Biochemist: What surface does this antibody Fv cover? The target is an ankyrin repeat domain-containing protein from Nocardiaceae.

Target sequence: MTEPTPSDLTALRARAAGGDQDAIDELVEQGTVDDLRSLAAAGNSDAVDMLVERAGEREDRDELQRLAAGGSQDAADILEELDG

Starting binder: VH: QVQLQQSDAELVKPGASVKISCKASGYTFTKHHMHWAKQKPEQGLEWIGYIAPKNGATKYNEKFKGKATLTADKSSSTAYMQLNSLTSEDSAVYFCKRAYAKHWGQGTTLTVSS VL: DIQMTQSPASLSVSVGETVTITCRASENIRYRLAWYQQKQGKSPQLLVYAARILKDGVPSRFSGSGSGTQYSLKINSLQSEDFGSYYCQHREGSQLTFGGGTRLEIK

The predicted pose of the binder on its target:
Amino acid sequence: MTEPTPSDLTALRARAAGGDQDAIDELVEQGTVDDLRSLAAAGNSDAVDMLVERAGEREDRDELQRLAAGGSQDAADILEELDG
Amino acid sequence: QVQLQQSDAELVKPGASVKISCKASGYTFTKHHMHWAKQKPEQGLEWIGYIAPKNGATKYNEKFKGKATLTADKSSSTAYMQLNSLTSEDSAVYFCKRAYAKHWGQGTTLTVSS
Amino acid sequence: DIQMTQSPASLSVSVGETVTITCRASENIRYRLAWYQQKQGKSPQLLVYAARILKDGVPSRFSGSGSGTQYSLKINSLQSEDFGSYYCQHREGSQLTFGGGTRLEIK
Repeated sequence: MTEPTPSDLTALRARAAGGDQDAIDELVEQGTVDDLRSLAAAGNSDAVDMLVERAGEREDRDELQRLAAGGSQDAADILEELDG
Repeated sequence: QVQLQQSDAELVKPGASVKISCKASGYTFTKHHMHWAKQKPEQGLEWIGYIAPKNGATKYNEKFKGKATLTADKSSSTAYMQLNSLTSEDSAVYFCKRAYAKHWGQGTTLTVSS
Repeated sequence: DIQMTQSPASLSVSVGETVTITCRASENIRYRLAWYQQKQGKSPQLLVYAARILKDGVPSRFSGSGSGTQYSLKINSLQSEDFGSYYCQHREGSQLTFGGGTRLEIK
């Protein structure tokens, strides 16, 4: 499992903040949960989708609840599946 | 450690019914849906449906409505799938699986033979 | 009612080769795709979820990619233990759809 170095993410964050779509797409794939949350807050639907799938796999019910409260029906559906 | 232990292989005649079990351990049975899938020899996987053990709610792939009935027993942490009106097309390996990145049962081979 | 088309159905390759397996969905599935490996006589084992994220313990020679309607699993430098069947799986809510599978055989 390879994770990006802190300096790699720092460069991606700077480029993404400047609106570089390639950097934004890379950050969706390689960023931290905090990076994905920032992108989701900025309206990036791929970041929301990625947060939902990661939270589901990790069975992170708190994150799924936050995503559902933020409007994600997919997060709500996963919560129901994990609530049995 | 999550484990899903399925019942033994079955050899049955056409027209019969069979009930396959999936006993869960290593997690809270009522906190996850239980899915079932069918795999015919040398072919792919088909999703059958799921059961929510907490309240017994089910959802089925339309192809399997009337063929499969899913139930769960909370007291024994066991999910069940009953298959009715068996034909040779029902001969397959059947798997239970828990939602999300989790272990599959070991599979139950069903052979329907005249 | 999402259809998943997996290709190729089978592939004969040698150890050390690079392999790409593709799943195409009938509509945008928004990264809700997983890849499974199944050895003969065994249950499927998760390799990749969210289209791109390797499950812990899966060798880095495996990688998932894609977006929208087209997704791929790539195996670099194929090892002898990689032979078997591979399946993509799409999730829509709690409903699952599997691709038709790819049998990876030794040449």

Structural biologist: A mostly helical face, rich in acidic side chains with hydrophobic ones among them. Every structure and binding outcome here comes from computation rather than experiment. H: and L: mark the binder's heavy and light chains, each numbered sequentially; target residues have no prefix. Each design modifies the best so far, the reference, and is compared with it.

Biochemist: Would H:Ala101 to Gly hurt binding? This CDR-H3 alanine has no steady target contact.

Structural biologist: No, it is predicted to help, and becomes the reference. The glycine backbone hydrogen-bonds to Glu57, perhaps because the loop bends more freely. Elsewhere, L:Arg52 trades its Glu29 salt bridge for hydrogen bonds to the target backbone.

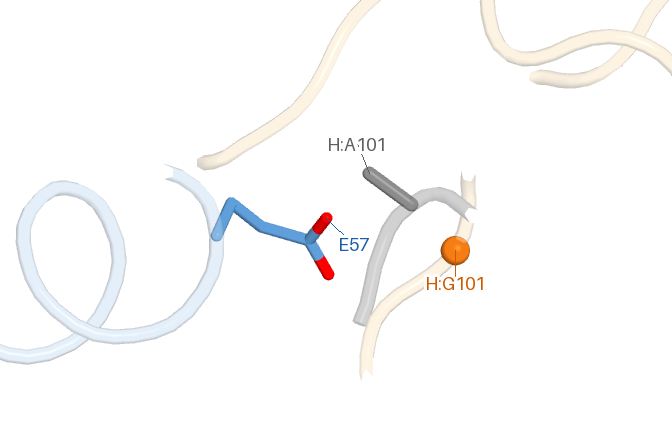
H:Ala101 to Gly beside Glu57, with the old residue gray, the new one orange and the target blue. Here and below, any dashes link polar atoms that lie close in one sampled model; the text goes by what most predictions agree on, which may be fewer bonds.

Biochemist: L:Ala50, in CDR-L2, rests against Glu53. Would skipping L:Ala50 to Trp mean missing a better binder?

Structural biologist: No, predicted binding declines sharply. No reliable bound arrangement emerges; the indole probably cannot fit where a methyl group sits.

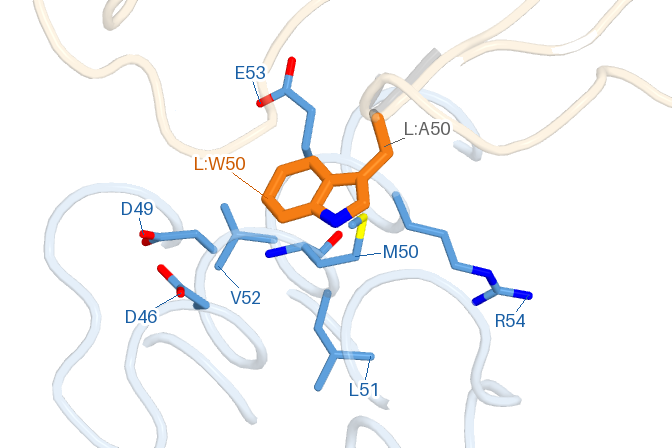
L:Ala50 to Trp, overlaid on the reference pose near Met50, Glu53 and Arg54.

Biochemist: L:Arg91, in CDR-L3, forms salt bridges with Glu53 and Asp74 and touches Ile78. L:Arg91 to Pro: gain, loss or wash?

Structural biologist: A large predicted loss, with no trustworthy placement of the binder. Proline cannot pair with those acids and may also distort the loop.

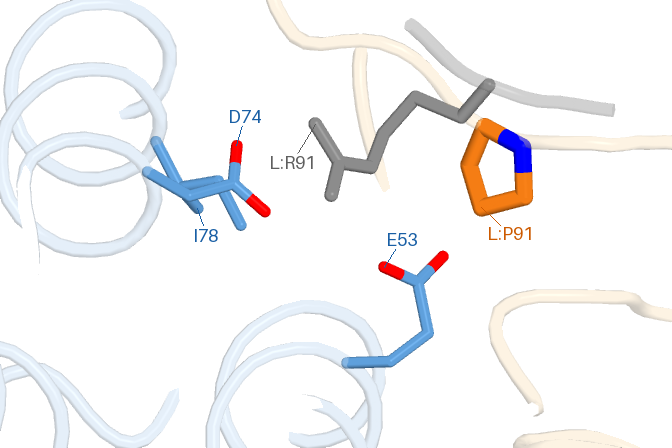
L:Arg91 to Pro, overlaid on the reference pose near Glu53, Asp74 and Ile78.

Biochemist: Does H:Gly101 to Lys, at the backbone bond to Glu57, weaken or strengthen the association?

Structural biologist: Weakens it, in the prediction. Lysine only grazes Glu57 and the bond disappears. Alanine lacks it too, suggesting that a side chain here hinders the backbone's approach.

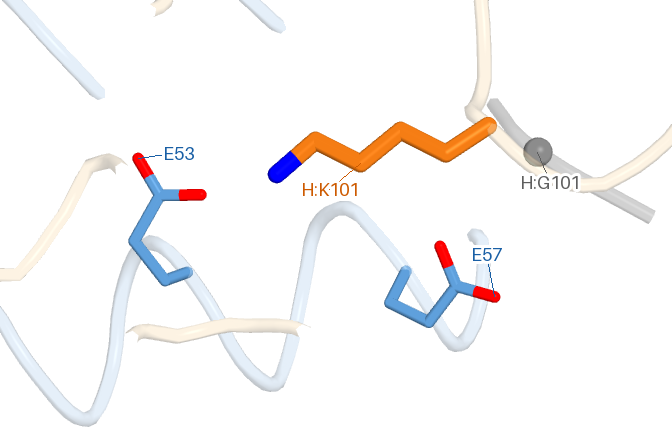
H:Gly101 to Lys beside Glu53 and Glu57.

Biochemist: L:Tyr31, in CDR-L1, lies against Val28, Asp46 and Met50. Does L:Tyr31 to Arg make a better or worse binder?

Structural biologist: A worse one, as modelled. Arginine keeps Met50 and forms salt bridges with Glu29 and Asp46, but loses Val28. The charge pairs apparently cannot replace the ring's packing.

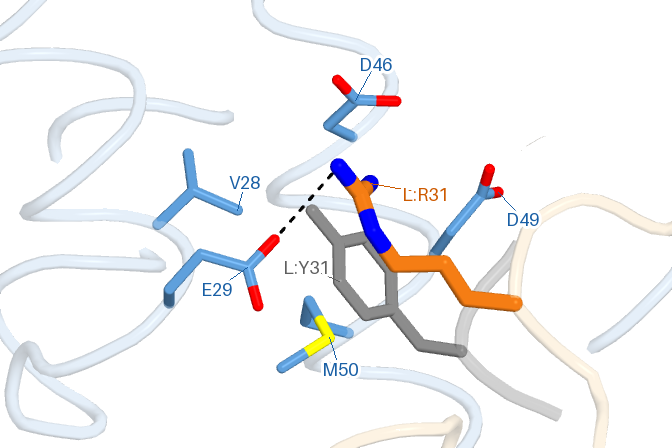
L:Tyr31 to Arg among Val28, Glu29, Asp46 and Met50.

Biochemist: Its neighbour L:Arg32 touches Glu53 and pairs with Asp74. Would L:Arg32 to Ser hurt?

Structural biologist: Yes, it is predicted to hurt badly. The complex is too uncertain to read contacts from, but serine presumably lacks the reach and charge these acids favor.

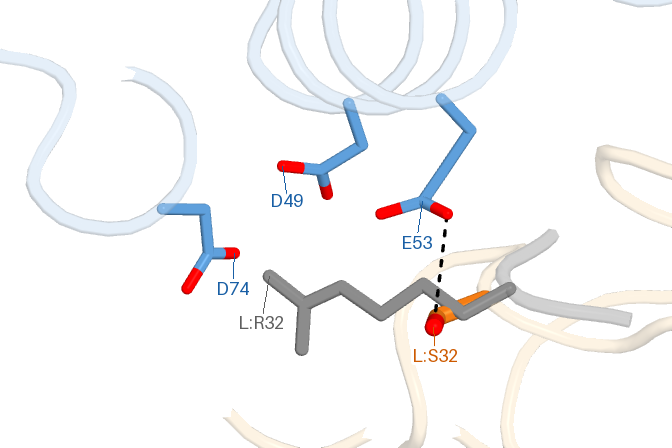
L:Arg32 to Ser with Asp49, Glu53 and Asp74.

Biochemist: H:Tyr100, in CDR-H3, contacts Gly56, Glu57, Ile78, Glu81 and Leu82. Would dropping H:Tyr100 to Glu from consideration cost us a better binder?

Structural biologist: No, expected binding declines. Glutamate merely brushes Gly56, Glu57 and Ile78. In this reference, lost packing and a negative charge among acids are plausible costs.

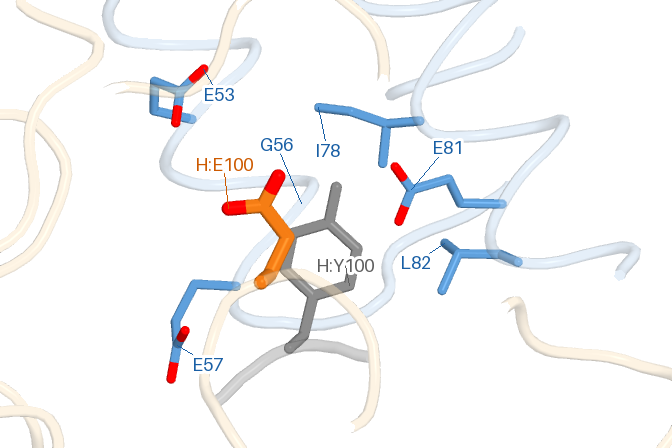
H:Tyr100 to Glu among Gly56, Glu57, Ile78 and Glu81.

Biochemist: At that same tyrosine, H:Tyr100 to Ala: gain, loss or wash?

Structural biologist: A large computed loss. Alanine makes a backbone hydrogen bond to Glu81 but gives up the ring's packing, on which this reference seems to depend.

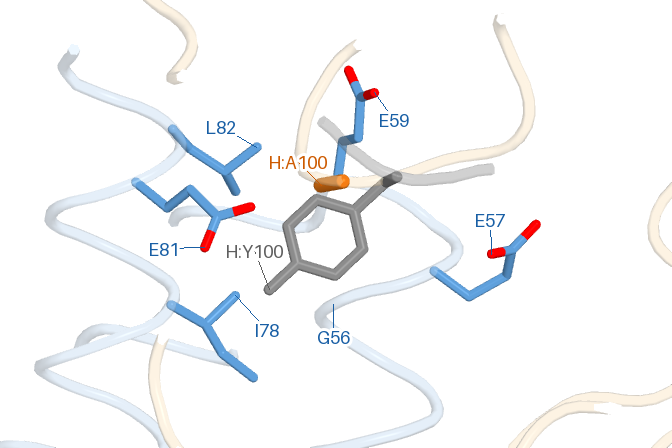
H:Tyr100 to Ala among Glu57, Ile78, Glu81 and Leu82.

Biochemist: L:Arg52, in CDR-L2, hydrogen-bonds to the backbones of Val28, Glu29 and Gly31 and leans on Glu29, Gln30 and Met50. Does L:Arg52 to Gln weaken or strengthen binding?

Structural biologist: It is predicted to weaken it. Glutamine still touches Glu29 and Met50, but keeps only the Glu29 hydrogen bond. Arginine's length and multiple donors probably let it reach several carbonyls at once.

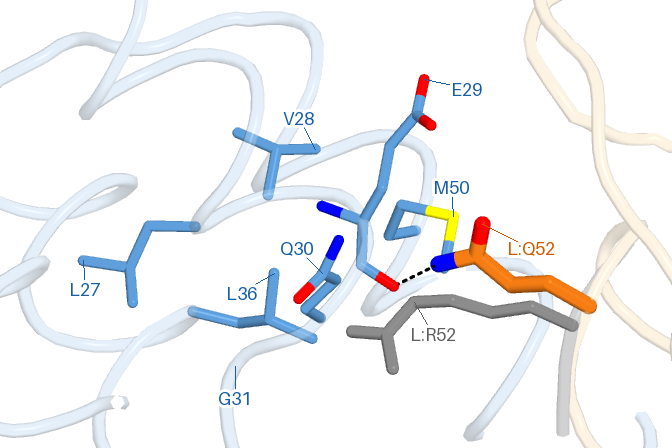
L:Arg52 to Gln near Val28, Glu29, Gly31 and Met50.

Biochemist: Back at the tyrosine spanning Gly56, Glu57, Ile78, Glu81 and Leu82, is H:Tyr100 to Leu better or worse?

Structural biologist: Worse, by prediction. Leucine retains only the hydrophobic partners, Ile78 and Leu82, so it appears to replace just part of the ring's contribution here.

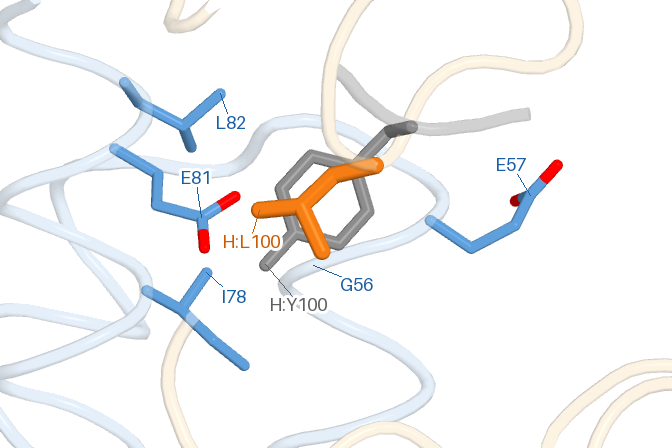
H:Tyr100 to Leu near Glu57, Ile78 and Leu82.

Biochemist: Would H:Lys102 to Ser hurt? This CDR-H3 lysine makes no lasting contact with the target.

Structural biologist: No, predicted binding improves greatly, and this becomes the reference. The serine backbone hydrogen-bonds to Glu57. H:His32 gains Leu82 and H:His33 gains a backbone bond to Glu81, while L:Ser94 loses its Glu81 bond. A smaller residue may let the heavy chain settle better.

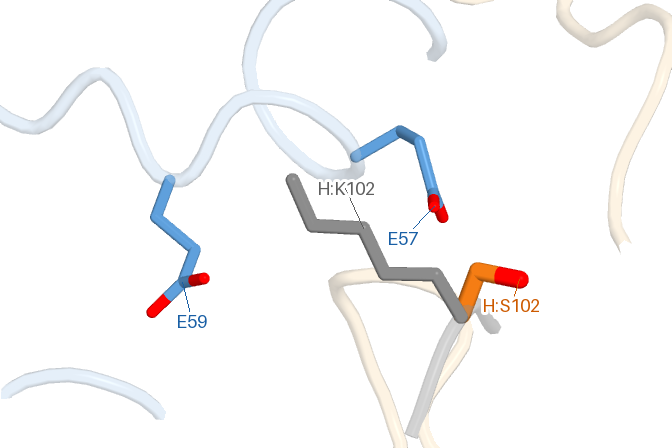
H:Lys102 to Ser beside Glu57 and Glu59.

Biochemist: L:Ile53, in CDR-L2, touches Arg54. Would passing over L:Ile53 to Phe mean missing a better binder?

Structural biologist: Yes, it is predicted to bind better, so it carries forward as the reference. The ring keeps Arg54 and reaches Val33, Leu36 and Met50, probably burying more hydrophobic surface. L:Tyr49 also gains a hydrogen bond to Arg58.

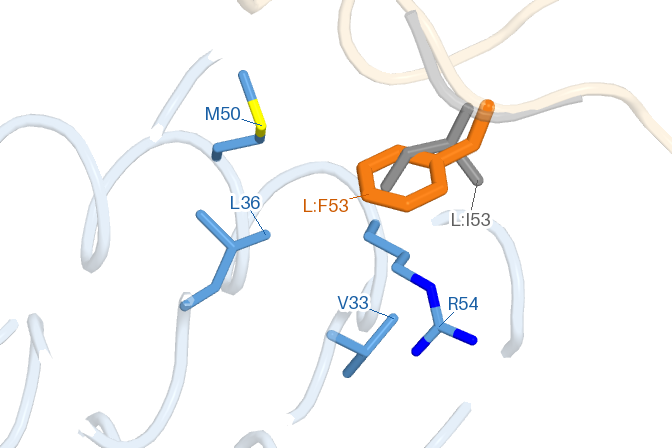
L:Ile53 to Phe among Val33, Leu36, Met50 and Arg54.

Biochemist: L:Arg91 still pairs with Glu53 and Asp74. L:Arg91 to Ser: gain, loss or wash?

Structural biologist: A large predicted loss. Serine finds no steady partner. Since both serine and proline fare so poorly, the missing salt bridges are the likely common cause.

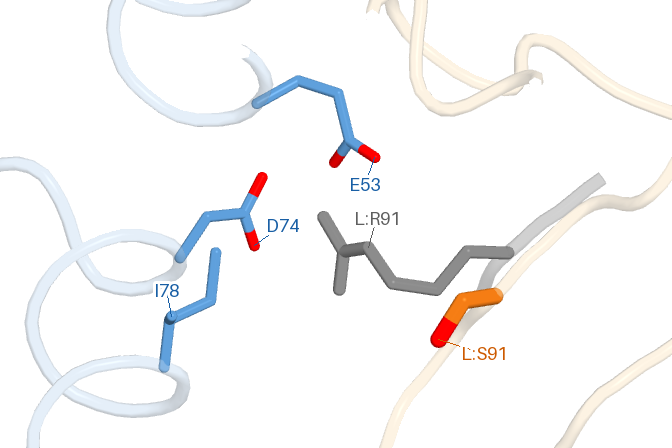
L:Arg91 to Ser with Glu53, Asp74 and Ile78.

Biochemist: L:Ser94, in CDR-L3, now only skims Glu81. Does L:Ser94 to Arg weaken or strengthen the association?

Structural biologist: Neither appreciably, as computed, so the reference stays. Arginine pairs with Glu81 and hydrogen-bonds to the Asp77 backbone. The cost of ordering and desolvating it may cancel those gains.

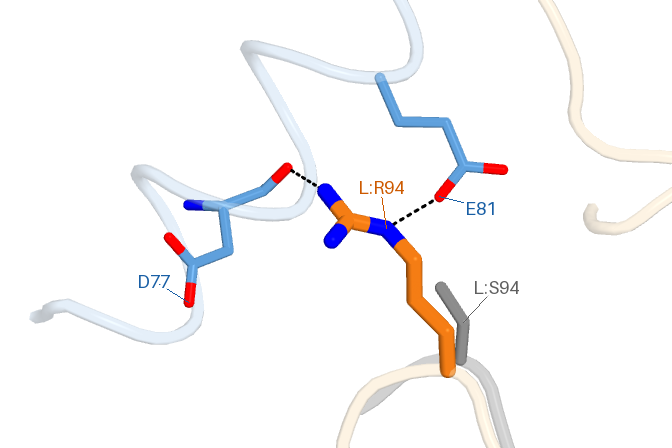
L:Ser94 to Arg beside Asp77 and Glu81.

Biochemist: L:Tyr31 now touches and hydrogen-bonds to Glu29, besides contacting Val28, Asp46 and Met50. Does L:Tyr31 to Val make a better or worse binder?

Structural biologist: A worse one, as predicted. Valine contacts only Asp49 and Met50. Together with the arginine result, this suggests the site prefers tyrosine's broad ring.

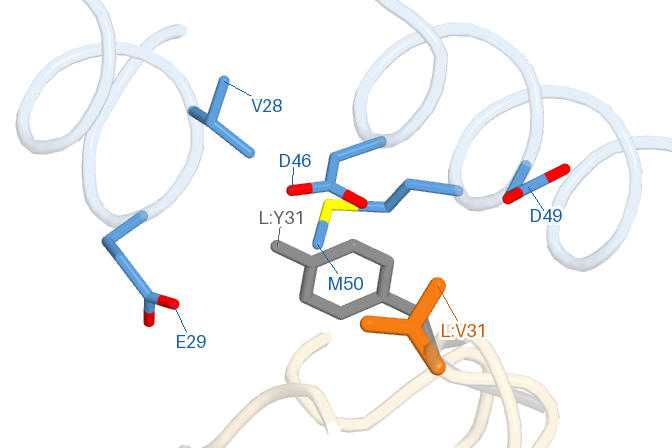
L:Tyr31 to Val among Glu29, Asp46, Asp49 and Met50.

Biochemist: Would L:Phe53 to Leu hurt, where the ring meets Val33, Leu36, Met50 and Arg54?

Structural biologist: Yes, it is expected to hurt. Leucine, like isoleucine, holds only Arg54. Hydrophobicity alone seems insufficient without the ring's reach.

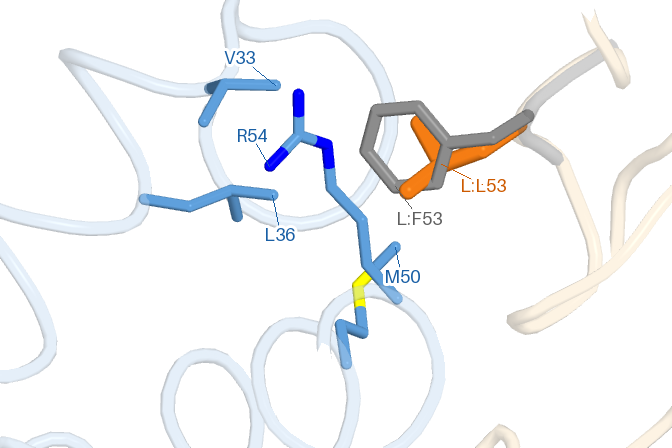
L:Phe53 to Leu among Val33, Leu36, Met50 and Arg54.

Biochemist: H:Lys31, in CDR-H1, lies against Leu82 and Asp83. Would omitting H:Lys31 to Asn mean missing a better binder?

Structural biologist: No, predicted binding is about the same, and the lysine stays. Asparagine makes only glancing contact with Arg61, Glu81, Leu82 and Asp83, so the lysine's packing probably contributes little.

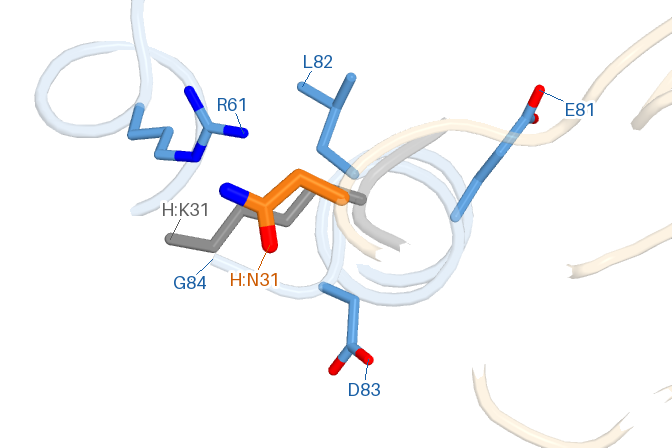
H:Lys31 to Asn near Arg61, Glu81, Leu82 and Asp83.

Biochemist: In the current reference, H:Tyr100 contacts Gly56, Glu57, Ile78 and Glu81. H:Tyr100 to Ala here: gain, loss or wash?

Structural biologist: A predicted wash, so the tyrosine stays. Alanine touches Glu59, and H:His32 loses Leu82. These contacts don't explain why a substitution so costly earlier is now tolerated. H:Ser102 and L:Phe53 may reduce reliance on the ring, but neither is isolated as the cause.

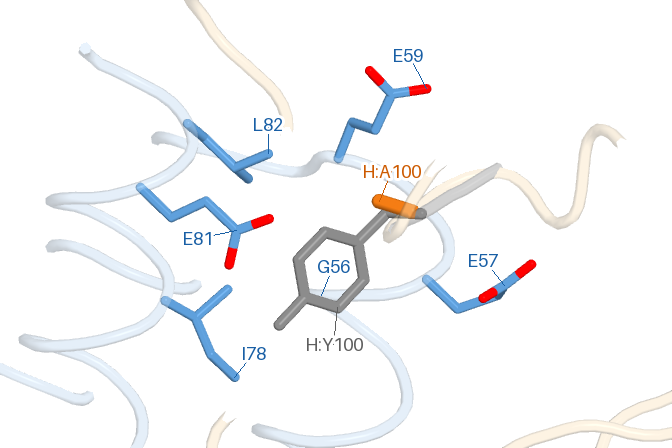
H:Tyr100 to Ala among Glu57, Glu59, Ile78 and Glu81.

Biochemist: Which design is best overall?

Structural biologist: The one combining H:Ala101 to Gly, H:Lys102 to Ser and L:Ile53 to Phe. It is predicted to bind far better than the start, with a confidently modelled interface.

Final sequence: VH: QVQLQQSDAELVKPGASVKISCKASGYTFTKHHMHWAKQKPEQGLEWIGYIAPKNGATKYNEKFKGKATLTADKSSSTAYMQLNSLTSEDSAVYFCKRAYGSHWGQGTTLTVSS VL: DIQMTQSPASLSVSVGETVTITCRASENIRYRLAWYQQKQGKSPQLLVYAARFLKDGVPSRFSGSGSGTQYSLKINSLQSEDFGSYYCQHREGSQLTFGGGTRLEIK

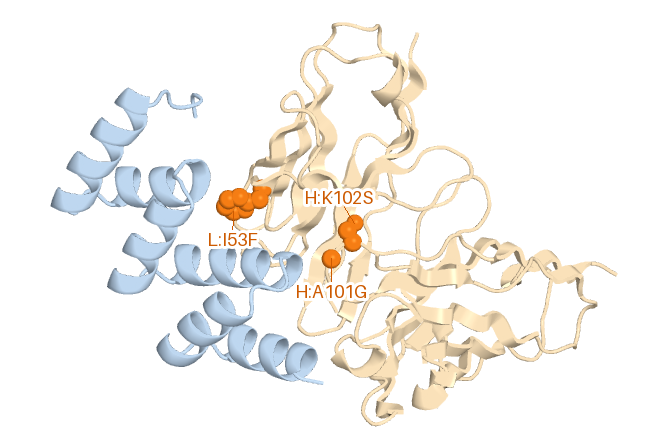
The final complex, with the target pale blue, the binder pale orange and the substituted side chains as orange spheres.

Biochemist: What does this target want from a binder?

Structural biologist: The predictions favor arginines at L:32 and L:91 facing Glu53 and Asp74, and another at L:52 bonding to the target backbone. They favor aromatic rings around Met50, namely L:Tyr31 and L:Phe53, and small residues at H:101 and H:102, glycine and serine, whose backbones engage Glu57. H:Tyr100 matters greatly in an earlier design but appears dispensable in the final one.

They argue against bulk at L:50, an acid at H:100, lysine at H:101 or H:102, and shortening those three arginines. Although the surface is acidic, extra positive charge is no general remedy: new salt bridges from L:31 or L:94 bring no predicted gain.